# Design review: a minibinder against Thalassovita MarR

The target was the DNA-binding transcriptional repressor MarR from Thalassovita.

Target sequence: MERNSDLSDLWGMQTVQSVVPSESCDNALQMALLRARDRVIGPLRSMLAHSGLTEQQWRVLRVLEEDTVLDATEIAERACLMLPSLTRILNTLESKELIRREPDPRDRRKQRISISRAGHDTIDAHLIEVQRLHKHLADQMGPHRLSTLVQLLLELDAVPAMEQANPE

Starting binder sequence: MRRPLTRSQRRRIRELLKIIQDFAEMAAGDIEQGTPPGDEEAEEDLGFIAESLEEIRRILRSR

Predicted starting complex, target first:
């Protein structure tokens, strides 16, 4: 019985010779998502690191740019982060003055979080390079095809979760 | 003999593993920055991973 070395290998990628694309329709989606994530996120993370941002910090800023005021739970959900991870990111972004936290007027134990002017300026400073990364993909795949891919991924994300067989 | 994990224990471990995944990705970004403050942020991220890992171990040992 063969073993593999990392989380994705541990779960399914045992050898180079195990993949047969035409016979593995159920496996094709899983593998495509894993490879696509690396293709998109890697270049973005590298570009951001040269200016002192992590991809997770960027993700949070872009969520806040889209909606001006959110609480931490809403941000964590939209940014695909666990709340403790988000709390760490928010502390860093606040220390950089890229966000603001204010008590929620309806519940003073909650905080409302918004992007600052400096946060907007930070996003603006990176948009040309982010757009270049996107344009590279669009040029290689076709801009309509890339747009369709994004639409289909949003539809996939909206598929209801399957009910678990082990209720509480 | 060890007892099976409870539903609550399994849920907590899954949460802790997801937290570890988040901090591992953050640490990778911190390391890619290459110098302070990135090195200091990476050490902080690793600290949160260590705390989460110790809690998982504590749950597993308590069975």
């Amino acid at each position: 019985m063969e073993r593999n070395s990392d989380l994705s290998d541990l779960w399914g990628m045992q050898t180079v010779q195990s993949v047969v694309p035409s016979e593995s329709c159920d496996n094709a989606l899983q593998m495509a998502l894993l490879r696509a994530r690396d293709r998109v996120i890697g270049p973005l993370r590298s570009m951001l690191a040269h200016s002192g941002l992590t991809e997770q910090q960027w993700r949070v800023l872009r969520v806040l740019e889209e909606d001006t005021v959110l609480d931490a739970t809403e941000i964590a959900e939209r940014a695909c982060l666990m709340l403790p991870s988000l709390t760490r990111i928010l502390n860093t972004l606040e220390s950089k003055e890229l966000i603001r936290r204010e008590p929620d007027p309806r519940d003073r134990r909650k905080q409302r979080i918004s992007i600052s002017r400096a946060g907007h300026d930070t996003i603006d400073a990176h948009l040309i390079e982010v757009q270049r990364l996107h344009k590279h993909l669009a040029d290689q795949m076709g801009p309509h095809r890339l747009s369709t891919l994004v639409q289909l991924l949003l539809e996939l994300d909206a598929v209801p979760a399957m009910e678990q067989a082990n209720p509480e | 003999m060890r007892r099976p994990l409870t539903r609550s224990q399994r849920r907590r471990i899954r949460e802790l593993l997801k937290i570890i995944q988040d901090f591992a990705e953050m640490a990778a970004g911190d390391i890619e920055q290459g110098t302070p403050p990135g090195d200091e942020e990476a050490e902080e991220d690793l600290g949160f991973i260590a705390e989460s890992l110790e809690e998982i171990r504590r749950i597993l040992r308590s069975r």

All structures and binding outcomes described here were computed, and none was measured in an assay.

## The middle of helix 1 and the surface around target R88

The first design combined D22F, E25V and E32L, and was predicted to be a large regression from the starting baseline. In that baseline, binder D22 hydrogen-bonded to target S85 and the M82 backbone, E25 formed a salt bridge with target R37, and E32 hydrogen-bonded to target S46. The variant could not be placed reliably, plausibly because hydrophobic side chains cannot supply those bonds.

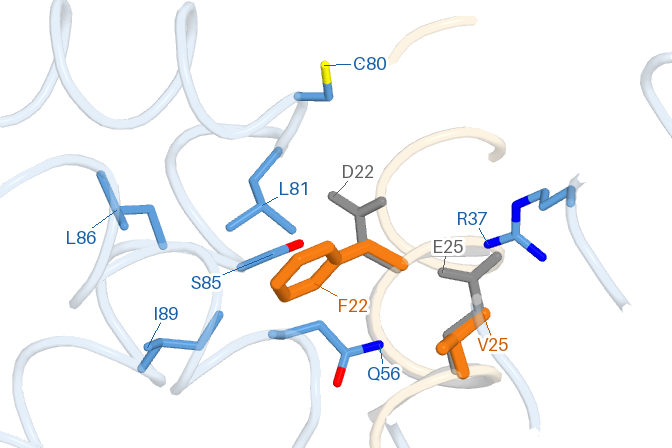
D22F and E25V laid onto the earlier design's pose, with old side chains gray, new ones orange and target residues, including R37, L81 and S85, blue. In every panel, a dashed line is a polar contact in that particular model; the description keeps to bonds found in a majority of the models.

With F48Y and S52D in place, the target was predicted to be engaged about as well as by the baseline, which was retained. On helix 2, Y48 rested against target R88, which F48 had only grazed, and D52 added a salt bridge to it. Binder M26 lost its own contact with that arginine, perhaps offsetting the gains.

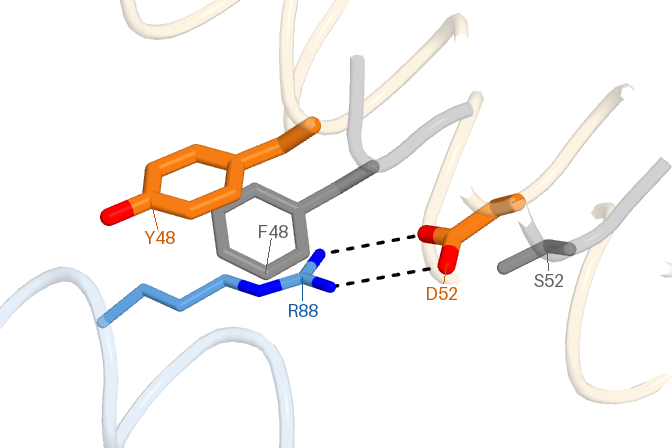
F48Y and S52D beside target R88.

Versus the baseline, the K18P, G29N, E32D and E44R variant was predicted to be a much weaker binder. No dependable pose emerged. Proline may have disturbed helix 1 where K18 had touched target M82, while E44R put a positive charge where glutamate had paired with target R88. Neither effect was isolated.

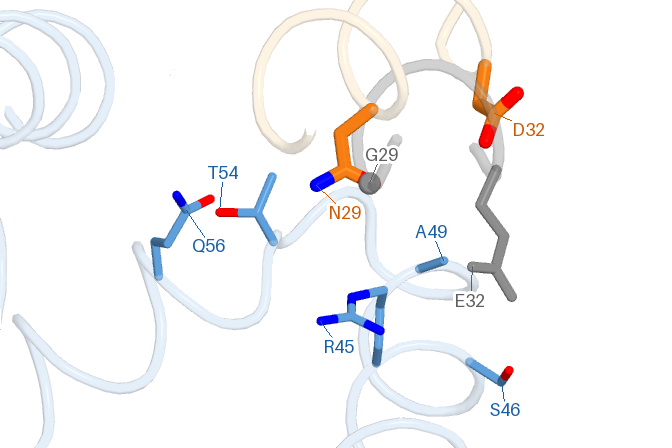
G29N and E32D near target R45, S46, A49 and T54.

## Helix 1 along target M82, R37 and T54

The design carrying E15R, I19T and F48Y was a predicted improvement and became the baseline. R15 lay against target M82 as the glutamate had, and T19 kept the isoleucine's contacts with target M82 and P84. Y48 again met target R88, but it had brought no net gain alongside S52D, so the contacts did not establish which mutation mattered.

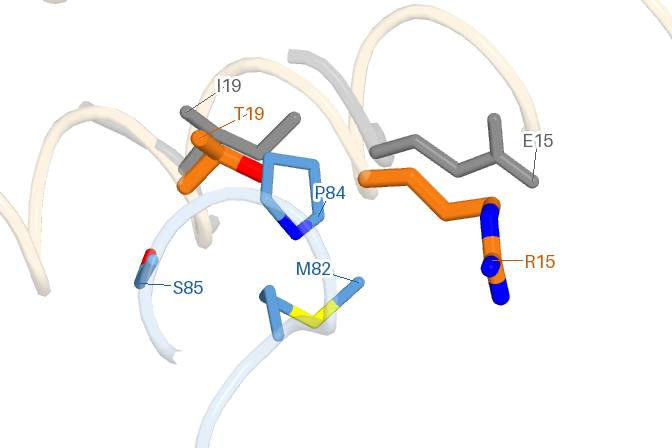
I19T and E15R with target M82, P84 and S85.

With E25N alone, modelled engagement of the target was far worse than the baseline's. Binder E25 had formed a salt bridge with target R37, despite lying near the like-charged target E55. The shorter, neutral asparagine left the binder without a credible placement, suggesting that the glutamate's charge and reach were worth more than any repulsion cost.

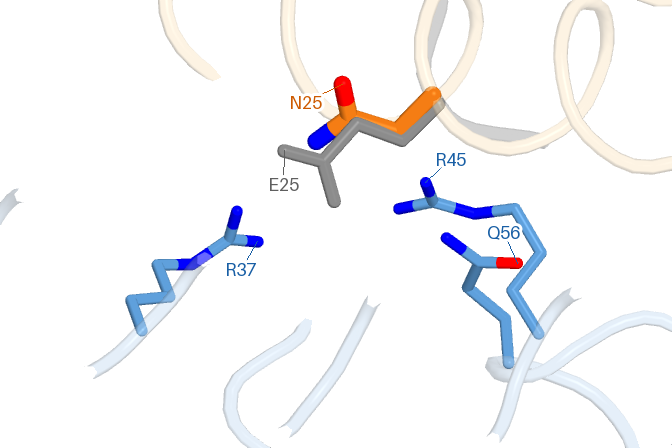
E25N laid onto the earlier design's pose, near target R37, R45 and Q56.

Compared with the baseline, the T19M variant was expected to bind more weakly. Methionine touched target M82 and P84 just as threonine had, but binder Y48 lost its contact with target R88. The longer side chain may have shifted how the helices sat without finding a new partner.

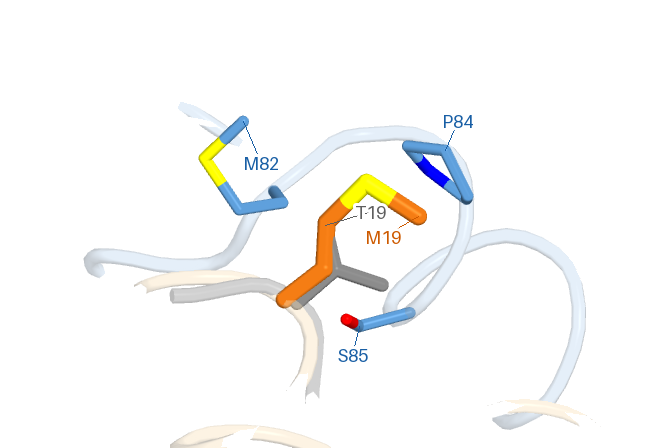
T19M beside target M82, P84 and S85.

Together, K18I, D22N, M26Q and E41D gave a large predicted regression. Much of the interface survived: I18 touched target M82, N22 still bonded to the M82 backbone and gained a bond from its own backbone to target Q56, and D41 added a salt bridge with target R88. However, N22 lost the hydrogen bond to target S85, and Q26 touched only target I89, where methionine had also covered Q56, S85 and R88. Either loss could have contributed.

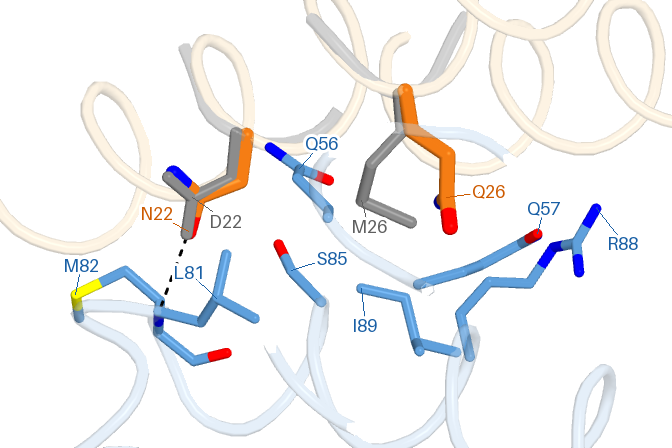
D22N and M26Q among target Q56, M82, S85, R88 and I89.

With D30A in place, the target was predicted to be engaged better, and this design became the baseline. Binder D30 had paired with target R88 in the starting design, but by now it only brushed target T54, as did the alanine. The new contacts appeared at binder E41, which gained a hydrogen bond to target Q57 and a salt bridge with target K96. Replacing an underused charge with a small, helix-favoring residue may have let helix 2 settle differently.

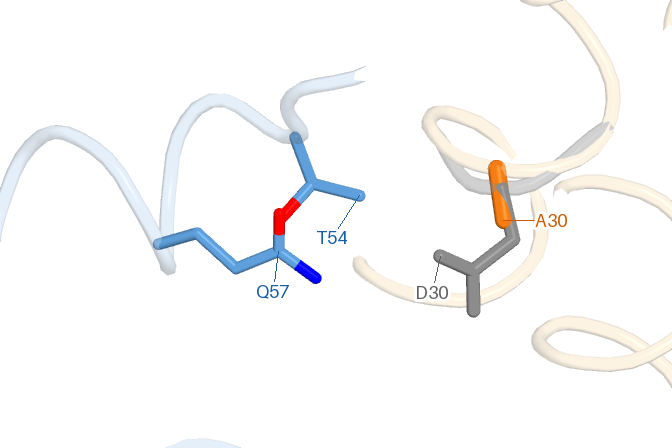
D30A near target T54 and Q57.

## Both helices across target S46, Q56 and S85

Against this baseline, the K18Y, M26D, E41V and E44K variant was computed to be the weaker binder. Y18 maintained contact with target M82, while D26 exchanged methionine's packing against target Q56, R88 and I89 for a hydrogen-bonded contact with T54. V41 gave up the links to target Q57, R88 and K96, and K44 no longer held R88. Binder D22 gained a backbone bond to target Q56 and F23 left target P84, but the losses on helix 2 offered the simplest explanation.

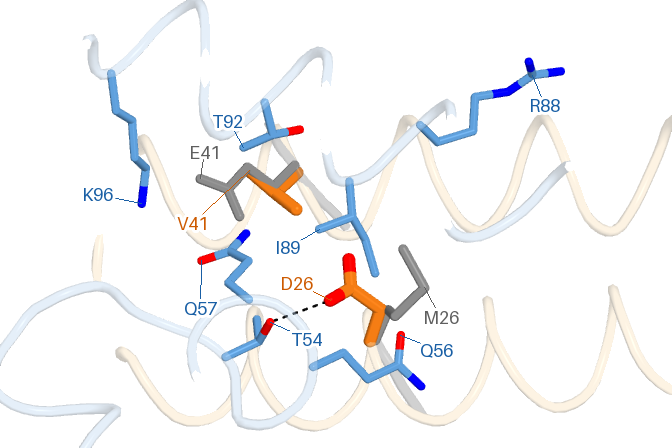
M26D and E41V with target T54, Q56, Q57, R88 and K96.

The combination of R7E, R15Q, E32N and E44D was a steep predicted regression. Position 7 had little contact before or after, Q15 still touched target M82, and D44 kept the salt bridge to target R88 while losing the packing. The clearest change was at binder position 32, where glutamate had lain against target R45, S46 and A49 and hydrogen-bonded to S46. Asparagine only skimmed A49, perhaps because it was too short.

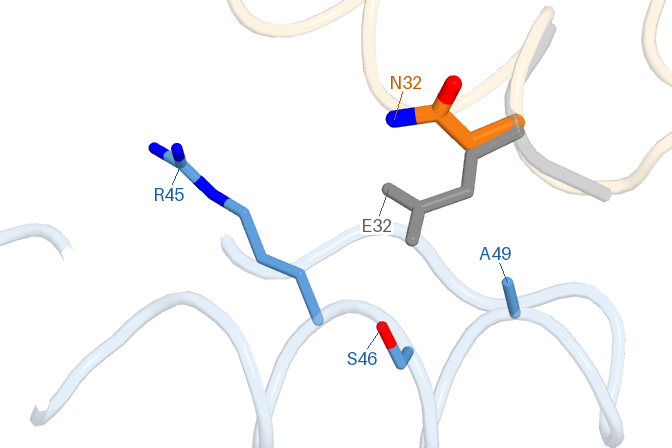
E32N facing target R45, S46 and A49.

With K18R, M26L and E44V, predicted engagement fell below the baseline's. R18 added a hydrogen bond to the backbone of target C80. L26 kept target Q56 and I89 but lost R88, and V44 touched that arginine without being able to form a salt bridge. Binder E41 also lost its bond to target Q57. These losses apparently outweighed the new bond.

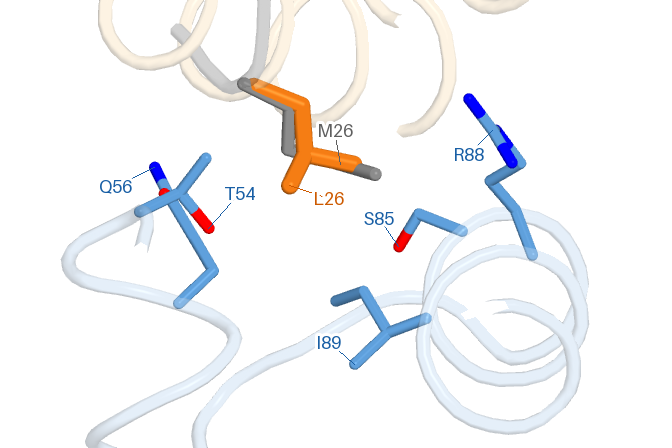
M26L among target T54, Q56, S85, R88 and I89.

Versus the baseline, the S8P, D22E, F23L and E41P variant was predicted to bind far more weakly. It had no trustworthy pose, so the causes could only be inferred. Each helix received a proline, one replacing the glutamate that held target Q57 and K96. D22E lengthened a side chain already bonded to target S85, and F23L removed the ring lying against target P84, S85 and R88.

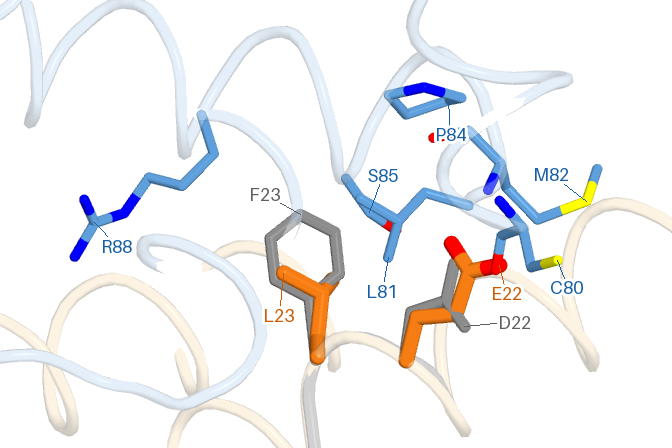
D22E and F23L laid onto the earlier design's pose, near target M82, P84, S85 and R88.

The design with R11Y, D22Y and Q33W was computed to be a major regression, and its position on the target was uncertain. Binder R11 had had no steady partner, whereas D22 had fitted against target L81 and S85, and Q33 against target A49 and G52. Large aromatic rings may have crowded either site, and tyrosine was unlikely to reproduce the aspartate's hydrogen bonds.

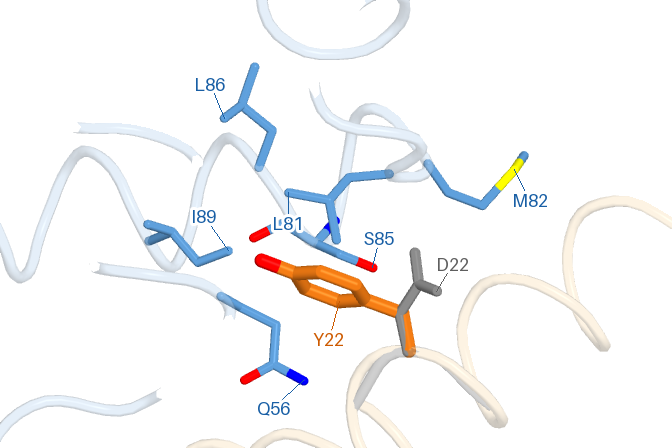
D22Y laid onto the earlier design's pose, among target Q56, L81, M82 and S85.

With K18R and M26E in place, the modelled binder engaged the target better, and both mutations entered the baseline. R18 touched target M82 as lysine had. E26 kept methionine's packing against target Q56 and I89, gave up R88, and hydrogen-bonded to T54 and Q57. Binder D22 gained a backbone bond to target Q56, while F23 lost target P84.

Glutamate seemed to suit this partly polar site, with a stem long enough to pack and a tip that accepts hydrogen bonds. The shorter aspartate had reached only T54 and the neutral glutamine only I89, although every substitution here came with other mutations.

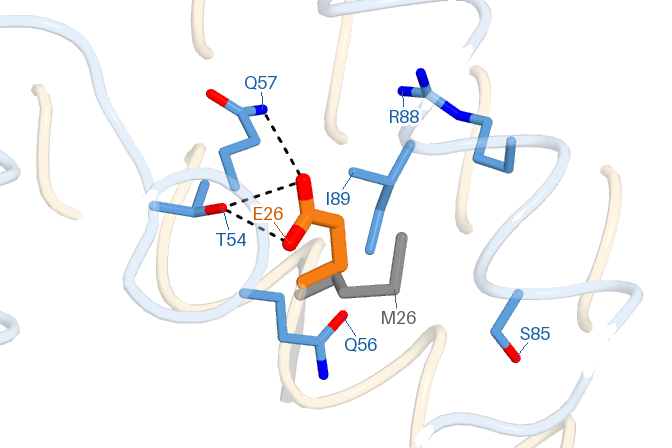
M26E among target T54, Q56, Q57 and I89.

## Helix 2 and the acidic face of helix 1

Relative to the baseline, the G47Q and S52D variant was predicted to be about an equally good binder, and it was not adopted. Neither position held a steady target contact before or after mutation. The salt bridge that D52 had made with target R88 in an earlier design did not appear here.

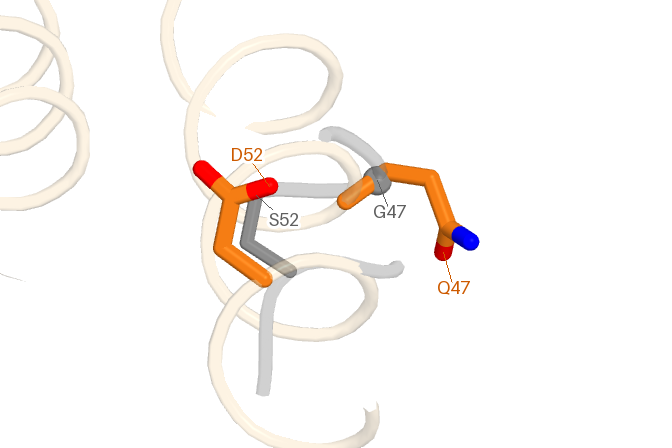
S52D and G47Q, with no target residue close enough to be drawn.

Combining D22E, F23L, E25F and E26R produced a large predicted regression, with no reliable bound arrangement. The mutations altered the binder residues resting on target S85, removed the acid paired with target R37, and reversed the charge facing target T54 and Q57. The earlier E25N result suggested that losing E25 could have been enough by itself.

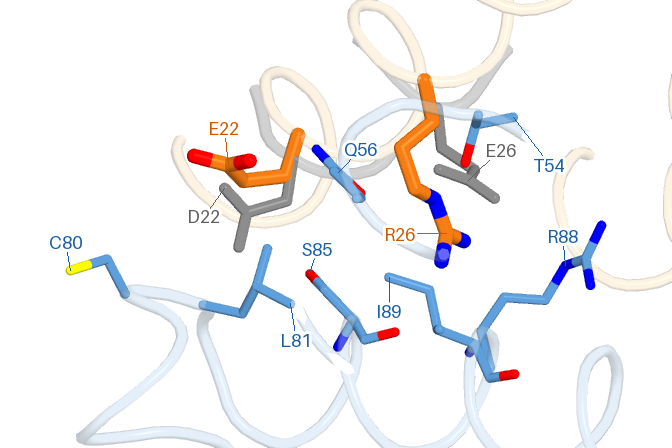
E26R and D22E laid onto the earlier design's pose, near target T54, Q56, S85 and R88.

With G29R, E41F and E44R, the target was expected to be engaged far worse than by the baseline. The complex could not be modelled with confidence. Binder E41 and E44 had formed salt bridges with target K96 and R88 respectively, which neither replacement could make. G29R also introduced bulk close to target A49 and T54, where there may have been little room.

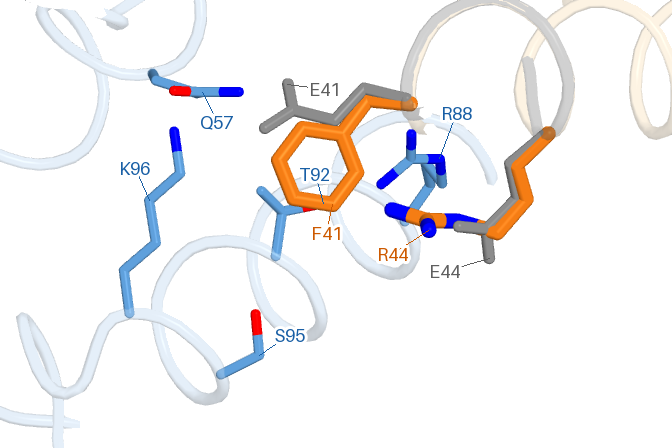
E41F and E44R laid onto the earlier design's pose, near target Q57, R88 and K96.

Versus the baseline, the E32Q and E41Y variant was predicted to be the weaker binder. Q32 preserved the hydrogen bond to target S46 and the contact with A49, but lost R45. Y41 kept its backbone bond to target R88 and leaned on T92 and K96, at the cost of the Q57 hydrogen bond and the K96 salt bridge. Aromatic packing appeared not to compensate for what the two acids had provided.

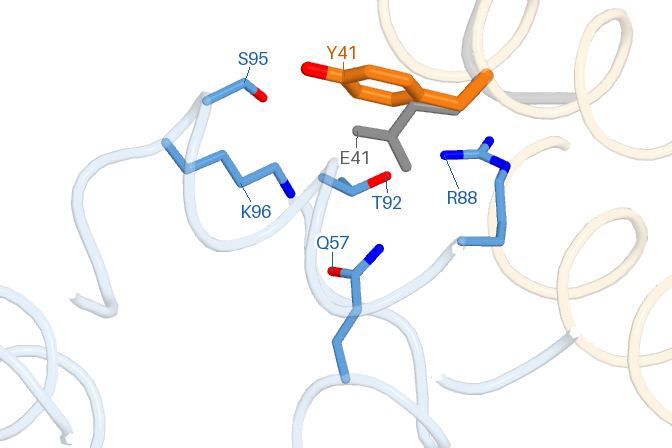
E41Y with target Q57, R88, T92 and K96.

The design carrying R14W, E44N, G47Q and S52D was a predicted improvement and replaced the baseline. W14, N44 and Q47 had no steady contact with the target. D52 formed a salt bridge with target R88, while binder positions 44 and 45 lost theirs and E41 lost its backbone bond to that residue. Binder F23 gained contact with target I89, and E26 went from packing against target Q56 to hydrogen-bonding with it.

Because G47Q and S52D had made no clear difference on the same baseline, the gain seemed to require R14W, E44N or both. One possibility was that removing the acid at position 44 freed target R88 to turn toward D52.

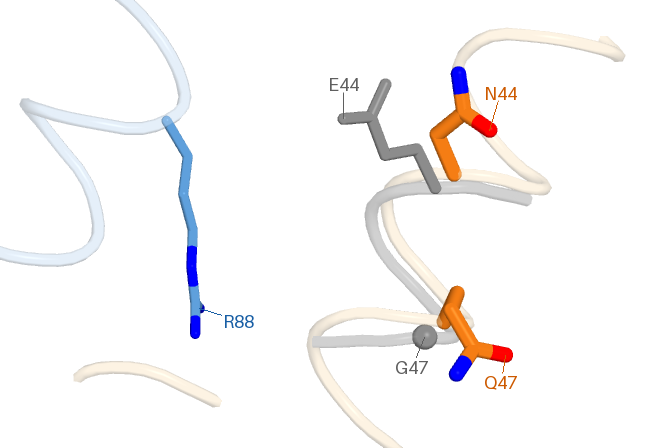
E44N and G47Q with target R88.

## The interface as a whole

That last design was the best overall, with a confidently modelled interface and far better predicted binding than the start. It carried R14W, E15R, K18R, I19T, M26E, D30A, E44N, G47Q, F48Y and S52D.

Final binder sequence: MRRPLTRSQRRRIWRLLRTIQDFAEEAAGAIEQGTPPGDEEAENDLQYIAEDLEEIRRILRSR

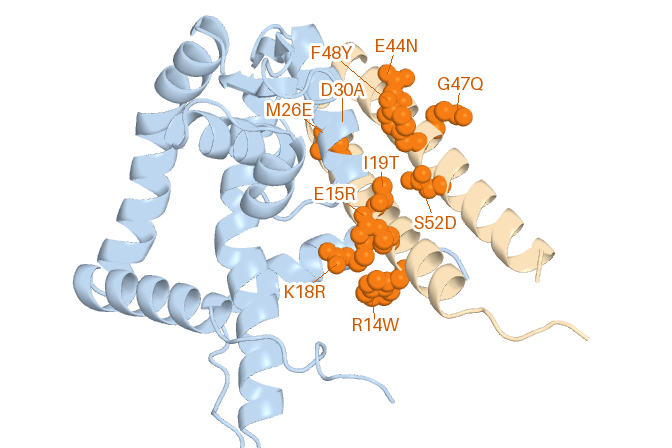
The whole final complex, with the target pale blue, the binder pale orange and side chains that differ from the start shown as orange spheres.

The predictions favored a binder with acidic side chains of suitable length at specific sites. On helix 1, these were aspartate at 22 for target S85 and the M82 backbone, glutamate at 25 for target R37 and R45, glutamate at 26 for target T54, Q56 and Q57, and glutamate at 32 for target S46. On helix 2, glutamate at 41 served target Q57 and K96. Of these, only E25 was tested by a lone mutation, so the other preferences were less certain.

Packing surrounded these polar contacts. Binder R15 and R18 lay against target M82, the F23 ring against target S85, R88 and I89, and Q33 against target A49 and G52. Target R88 was met by Y48 and a nearby acid, whose position could vary and ended at 52. Threonine was favored over methionine at binder position 19, and alanine over aspartate at 30.

The predictions disfavored designs that put proline in either helix, aromatic bulk at 22 or 41, larger residues at 29, shorter ones at 32, or positive charge at 26 or 44, although all of these were seen only in combinations. The most direct warning was against giving up the glutamate at 25.